# Side-chain replacements in a minibinder against a MerR family regulator

The target is a MerR family transcriptional regulator from Bacillales.

Target sequence: MSRLYTISEAAQLTGVSADTLRYYEKIGLLDSPQRGAGAARMYSEPDIRSIQFLILLRNTRMPLKQMEAYVQKYAHKDHEGCYQLLDEHRIRIEQQLEELNETLRIVRYKLEHYQEIKDGKRKDY

Starting binder sequence: SRDDEIEQSFQLAARIAREYGLSEDQADDLAIELVDEFYAPPEPVDMDDFVASVKRVAAERAAQ

A model of the two together, with the target as the first chain:
Amino acid sequence: MSRLYTISEAAQLTGVSADTLRYYEKIGLLDSPQRGAGAARMYSEPDIRSIQFLILLRNTRMPLKQMEAYVQKYAHKDHEGCYQLLDEHRIRIEQQLEELNETLRIVRYKLEHYQEIKDGKRKDY
Amino acid sequence: SRDDEIEQSFQLAARIAREYGLSEDQADDLAIELVDEFYAPPEPVDMDDFVASVKRVAAERAAQ
Repeated sequence: MSRLYTISEAAQLTGVSADTLRYYEKIGLLDSPQRGAGAARMYSEPDIRSIQFLILLRNTRMPLKQMEAYVQKYAHKDHEGCYQLLDEHRIRIEQQLEELNETLRIVRYKLEHYQEIKDGKRKDY
Repeated sequence: SRDDEIEQSFQLAARIAREYGLSEDQADDLAIELVDEFYAPPEPVDMDDFVASVKRVAAERAAQ
């Protein structure tokens, strides 16, 4: 028997608010979960894993429209379409990594030469 | 982003609707309806107008 989680527990486990989980359900990113006593939403472990994946995509700035397309293609077993959408998002993630690496280079330079820059003995970045 | 703004507006609308006494399901339904209406055109949403509309509809539905 799979363990079930309340919406509050699911929110805590996935790091998003209960409002976010209901929003994702309303826009079709998530299937409606099982209902327990008092019509309470109950989430299975597979439900939690699906939520966690969607949050990863959102946190790396996948547009909701593309996430909707991914979920639709997945439900219709369009494996090539799913692959293409993930490949496009991979490129987006790589661009974000490059931007972060550039910023990190600048921060490291300032830290390495901090006193010299402060004293006017070295050019700031 | 606009996606983030839409999500935040949904959350705000649902919270306001619950404060008017609507059930969780009623509040979520109201919130998505108004978000869809106000965000259908690409122009920026006037949040004062949005909130006013949420309160008006929530009051109407709570009276039913």

All structures here are computed models of binder and target together, so every outcome is a prediction rather than a measurement.

## Trial 1: Asp25Phe

Asp25, in the binder's second helix, only grazes target Arg41. What happens with a phenylalanine there?

Result: Predicted binding is reduced, and the starting design remains the baseline. The variant cannot be placed reliably on the target, so the cause is unclear.

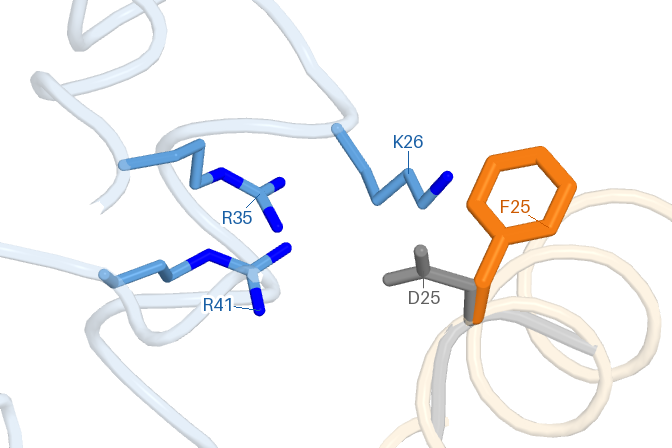
Asp25Phe laid onto the earlier pose, with the old side chain gray, the new one orange, and target Lys26, Arg35 and Arg41 blue. Throughout, dashed lines are the polar contacts of just the one model drawn; some don't hold up in repeat predictions, and the text doesn't count them.

## Trial 2: Asp4Gln

Asp4, in the binder's first helix, forms a salt bridge with target Arg58. Does its charge matter?

Result: The replacement is predicted to be neutral and is not kept. Gln4 makes no lasting contact, while binder Asp28 now touches target Lys26. The bridge appears dispensable.

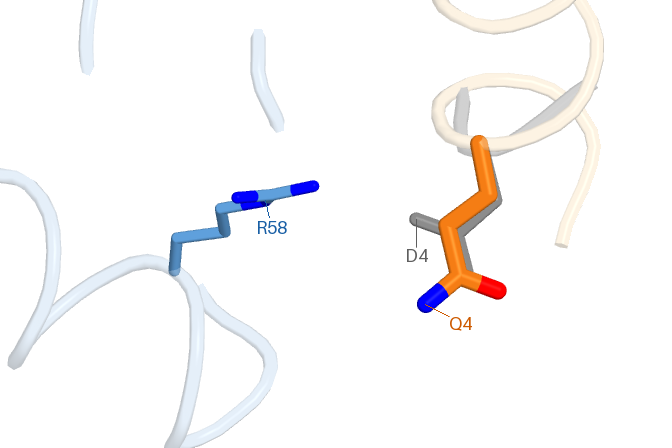
Asp4Gln beside target Arg58.

## Trial 3: Asp3Arg

Binder Asp3, early in the first helix, rests against target Leu64 and hydrogen-bonds to its backbone. What does reversing the charge do?

Result: It is expected to reduce affinity, so Asp3 stays. No dependable pose emerges, but arginine probably cannot replace aspartate as a hydrogen-bond acceptor.

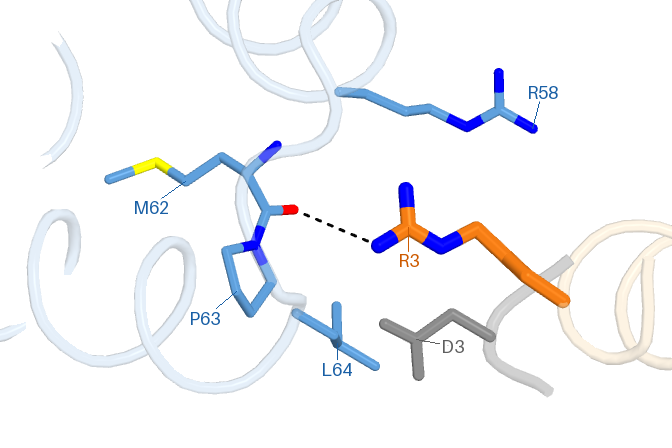
Asp3Arg with target Arg58, Met62, Pro63 and Leu64.

## Trial 4: Ile6Met

Ile6, in the binder's first helix, just brushes target Tyr23. How does unbranched, flexible methionine compare?

Result: Predicted binding is improved, and Ile6Met enters the baseline. Met6 touches Tyr23 just as lightly, so the contacts do not explain the gain.

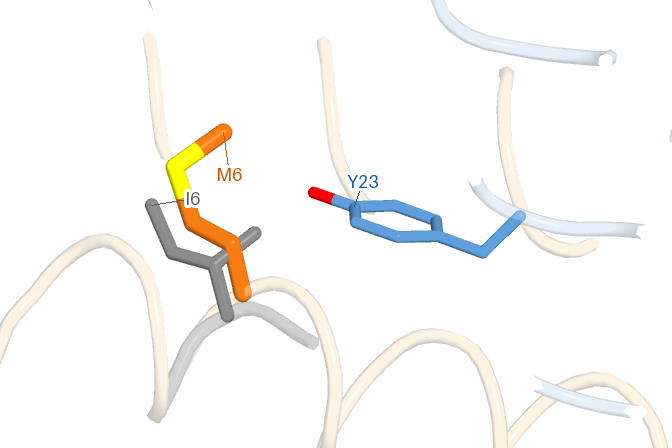
Ile6Met beside target Tyr23.

## Trial 5: Asp3His

Can histidine stand in for binder Asp3, which hydrogen-bonds to the backbone of target Leu64?

Result: The replacement is predicted to be strongly deleterious and is dropped. The pose is uncertain, though the ring may be unable to reproduce the small carboxylate's bonding geometry.

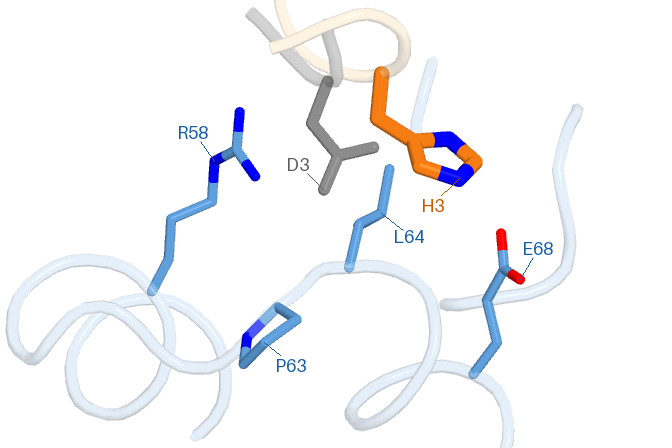
Asp3His with target Arg58, Pro63, Leu64 and Glu68.

## Trial 6: Asp29Pro

Binder Asp29 forms a salt bridge from the second helix to target Lys26. What follows if it becomes proline?

Result: Predicted binding is greatly reduced, and the baseline stands. No convincing pose is found. Proline has neither a charge nor a backbone NH, so it probably both removes the bridge and disturbs the helix.

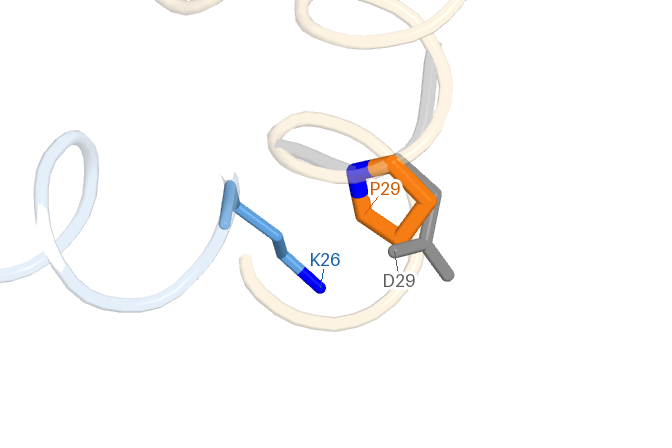
Asp29Pro laid onto the earlier pose, with target Lys26.

## Trial 7: Asp3Trp

Binder Asp3 contacts only Leu64 on the target. How does the much larger tryptophan fare?

Result: It is expected to reduce affinity and is set aside. Trp3 lies against target Tyr24, Leu29, Arg58, Leu64 and Met67. Binder Glu7 gains a salt bridge to target Arg58, and binder Gln11 a hydrogen bond to target Ser17. Apparently all this does not repay the lost backbone hydrogen bond.

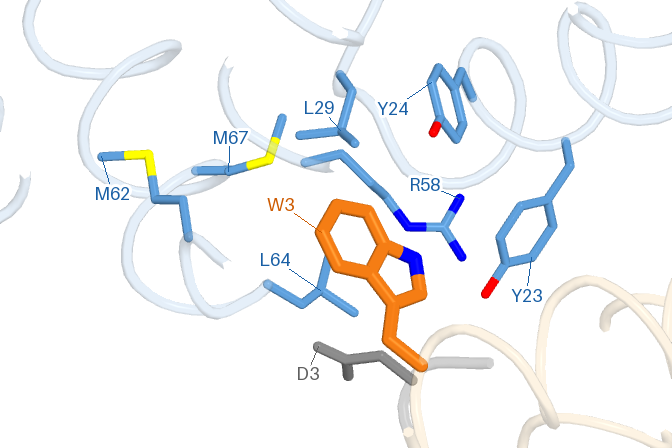
Asp3Trp among target Tyr24, Leu29, Arg58, Leu64 and Met67.

## Trial 8: Phe10Tyr

Phe10, in the binder's first helix, sits against target Tyr23 and Lys26. What difference does a hydroxyl make?

Result: Predicted binding is reduced, so Phe10 remains. Tyr10 keeps Tyr23 but leaves Lys26. Target Arg41 switches its salt bridge from binder Glu24 to binder Asp28, which also nears the like-charged target Asp19. The polar hydroxyl may unsettle this patch.

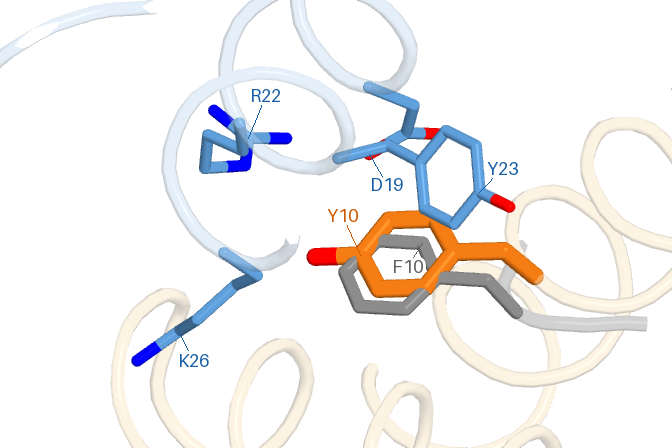
Phe10Tyr with target Asp19, Arg22, Tyr23 and Lys26.

## Trial 9: Glu7Gln

Glu7, in the binder's first helix, hydrogen-bonds to target Thr20 and leans on target Tyr23. How does its uncharged counterpart behave?

Result: Glutamine is predicted to be deleterious and is not adopted. The binder sits differently, with Gln7 touching target Asp19, Thr20 and Tyr23 without the hydrogen bond. The carboxylate may help set the pose.

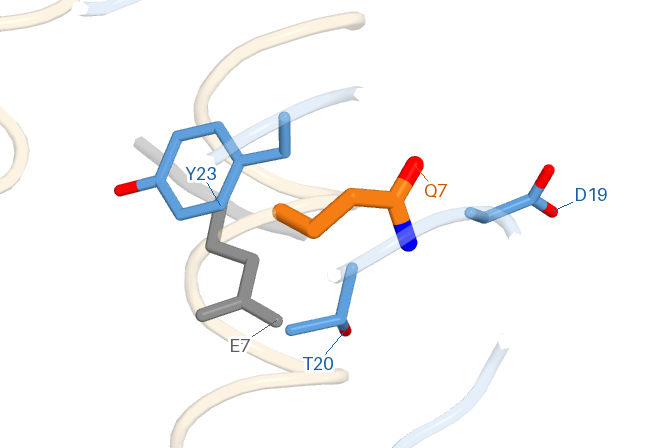
Glu7Gln with target Asp19, Thr20 and Tyr23.

## Trial 10: Glu24Ile

Glu24, in the binder's second helix, lies along target Arg22 and forms salt bridges with it and target Arg41. What if it becomes nonpolar isoleucine?

Result: The replacement is expected to enhance affinity and joins Met6 in the baseline. Ile24 gives up the bridges but still meets Arg22. It may suit the hydrocarbon part of that arginine, although the contacts alone do not show why it comes out ahead.

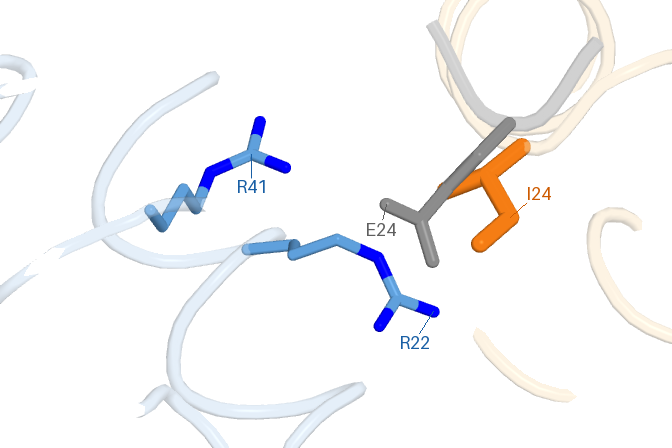
Glu24Ile with target Arg22 and Arg41.

## Trial 11: Gln11Ile

Gln11, in the binder's first helix, touches target Asp19 and hydrogen-bonds to target Thr20. What does isoleucine do here?

Result: It is predicted to be beneficial and is carried forward. Ile11 stays against Asp19 and loses the hydrogen bond, while binder Phe10 now reaches target Arg22. Snugger packing may outweigh the lost bond.

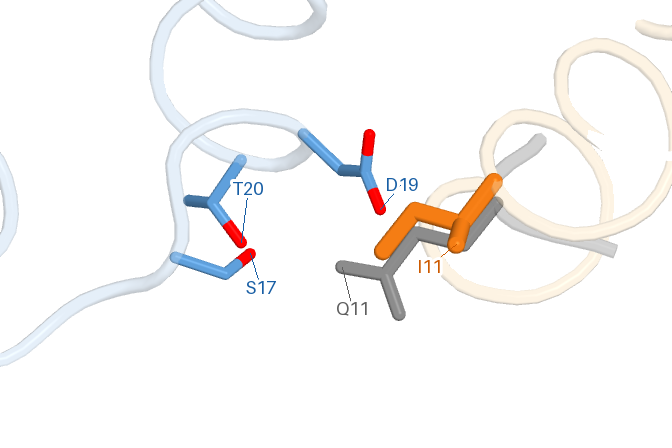
Gln11Ile with target Ser17, Asp19 and Thr20.

## Trial 12: Ile32Pro

Ile32, in the binder's second helix, nestles against target Tyr23 and Lys26. How does proline compare?

Result: Predicted binding is sharply reduced, and Ile32 is retained. Pro32 has no persistent target contact, and binder Phe10 loses target Arg22. Lost packing and a distorted helix could both contribute.

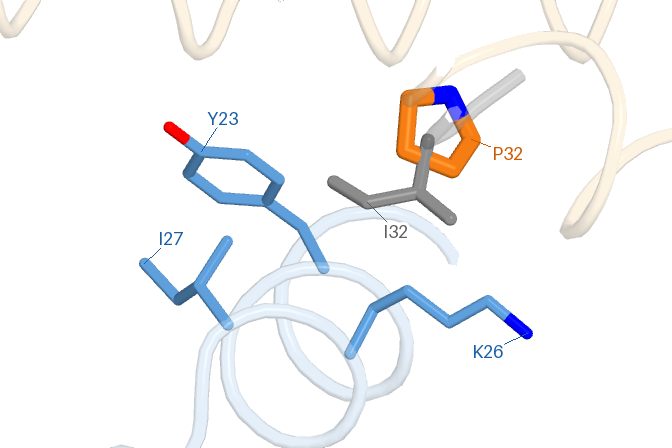
Ile32Pro with target Tyr23, Lys26 and Ile27.

## Trial 13: Ile24Glu

Binder Ile24 rests on target Arg22. What happens if glutamate returns, now that the binder carries Ile11?

Result: Predicted binding is essentially unchanged, so Ile24 stays. Glu24 touches Arg22 and restores the salt bridges to it and target Arg41. Isoleucine's earlier advantage may therefore depend on the surrounding sequence.

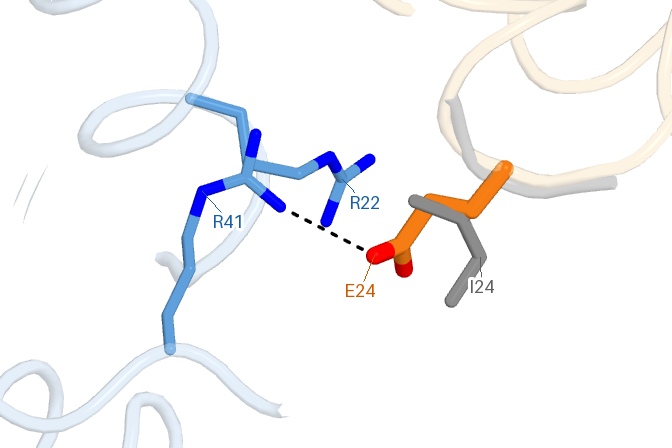
Ile24Glu with target Arg22 and Arg41.

## Trial 14: Asp3Ile

Binder Asp3 both touches the nonpolar target Leu64 and bonds to its backbone. How does a hydrocarbon side chain fare there?

Result: It is expected to reduce affinity greatly and is discarded. Ile3 still touches Leu64 but cannot make the hydrogen bond, which again suggests that this bond is what counts.

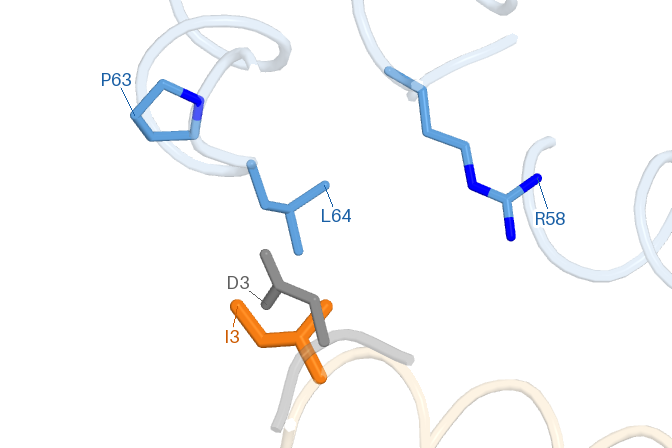
Asp3Ile with target Arg58, Pro63 and Leu64.

## Trial 15: Asp4Glu

Binder Asp4 pairs with target Arg58. What comes of putting the same charge on a longer side chain?

Result: The change is predicted to be neutral, and the baseline keeps Asp4. Glu4 only skims Arg58, while binder Asp28 gains a salt bridge to target Arg41. As with glutamine, the original bridge seems to matter little.

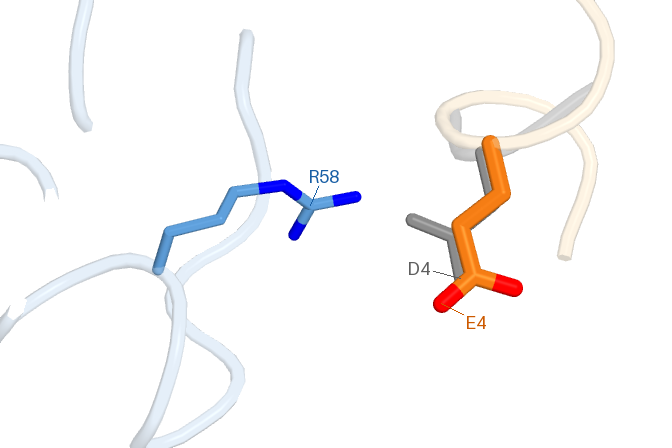
Asp4Glu beside target Arg58.

## Trial 16: Asp3Trp

Binder Asp3 still bonds to the backbone of target Leu64. How does tryptophan do with Ile11 and Ile24 in the baseline?

Result: Predicted binding is again reduced, and Asp3 remains. Trp3 covers the same target residues as before, and binder Glu7 again pairs with target Arg58, while binder Phe10 loses target Arg22. The missing backbone bond is still the likely cost.

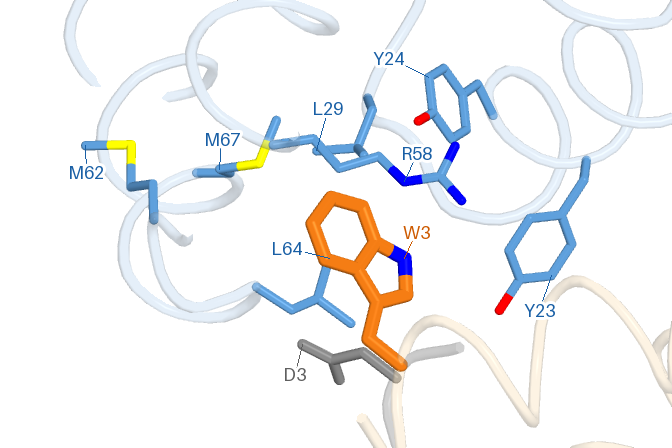
Asp3Trp with target Tyr24, Leu29, Arg58, Leu64 and Met67.

## Trial 17: Phe10Met

Binder Phe10 now spans target Arg22, Tyr23 and Lys26. What if flexible methionine takes the ring's place?

Result: This is predicted to be strongly deleterious, so Phe10 is kept. Met10 reaches only Tyr23, although binder Glu7 now touches and hydrogen-bonds to target Tyr24. A broad, flat ring probably covers this stretch of target helix better.

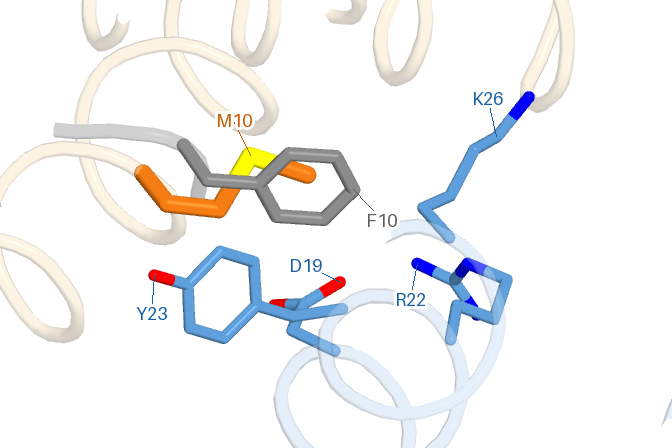
Phe10Met with target Asp19, Arg22, Tyr23 and Lys26.

## Trial 18: Asp29Ser

Binder Asp29 pairs with target Lys26. Can small, polar serine serve instead?

Result: Predicted binding is greatly reduced, and Asp29 stays. Ser29 holds no stable contact, and binder Arg18 no longer sits near the like-charged target Arg22. Since serine and proline both fare poorly, the salt bridge itself probably matters.

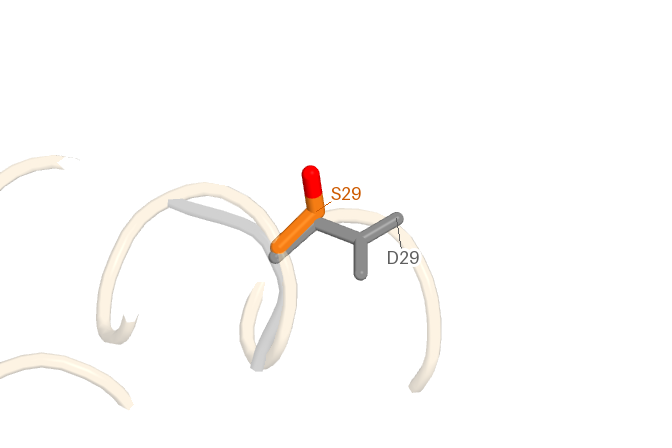
Asp29Ser, with the old binder laid onto the new pose and no target residue near enough to draw.

## Trial 19: Arg15Asn

In the baseline, Arg15 of the binder's first helix forms a salt bridge with target Asp19. What does shorter, uncharged asparagine change?

Result: Predicted binding is about unchanged, and the replacement is not kept. Asn15 scarcely reaches Asp19. Binder Arg18 also pairs with that aspartate, which may make Arg15 dispensable.

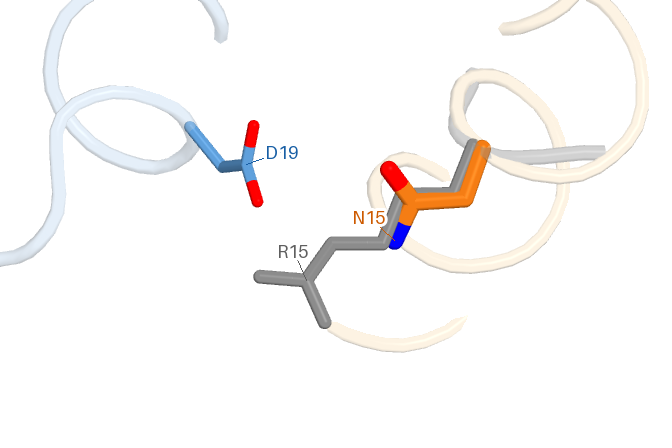
Arg15Asn beside target Asp19.

## Ile6Met/Gln11Ile/Glu24Ile

The best design of the series carries Ile6Met/Gln11Ile/Glu24Ile. Its predicted binding is greatly improved over the start, and its interface is modelled with confidence.

Final binder sequence: SRDDEMEQSFILAARIAREYGLSIDQADDLAIELVDEFYAPPEPVDMDDFVASVKRVAAERAAQ

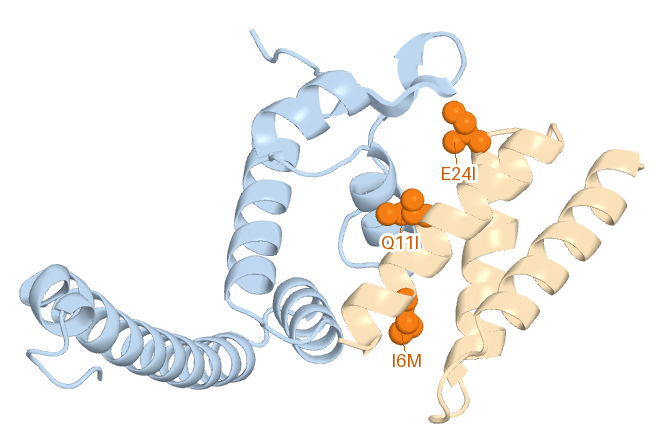
The whole final complex, with the target pale blue, the binder pale orange and the Ile6Met/Gln11Ile/Glu24Ile side chains as orange spheres.

## What does this target want from a binder?

The predictions favor three acidic anchors on the binder: Asp3 at the backbone of target Leu64, Glu7 at target Thr20, and Asp29 opposite target Lys26. They also favor nonpolar cover for target Tyr23 and Lys26, supplied by the plain aromatic ring of binder Phe10 and by binder Ile32.

Around these, the models prefer methionine at binder position 6 and isoleucine at 11. Isoleucine suits position 24, though glutamate does about as well once Ile11 is present. Positions 4 and 15 tolerate the replacements tried, so salt bridges appear to differ widely in worth.

The predictions argue against proline at binder positions 29 and 32, phenylalanine at 25, tyrosine or methionine at 10, and giving up any acidic anchor, even in exchange for a broader nonpolar contact.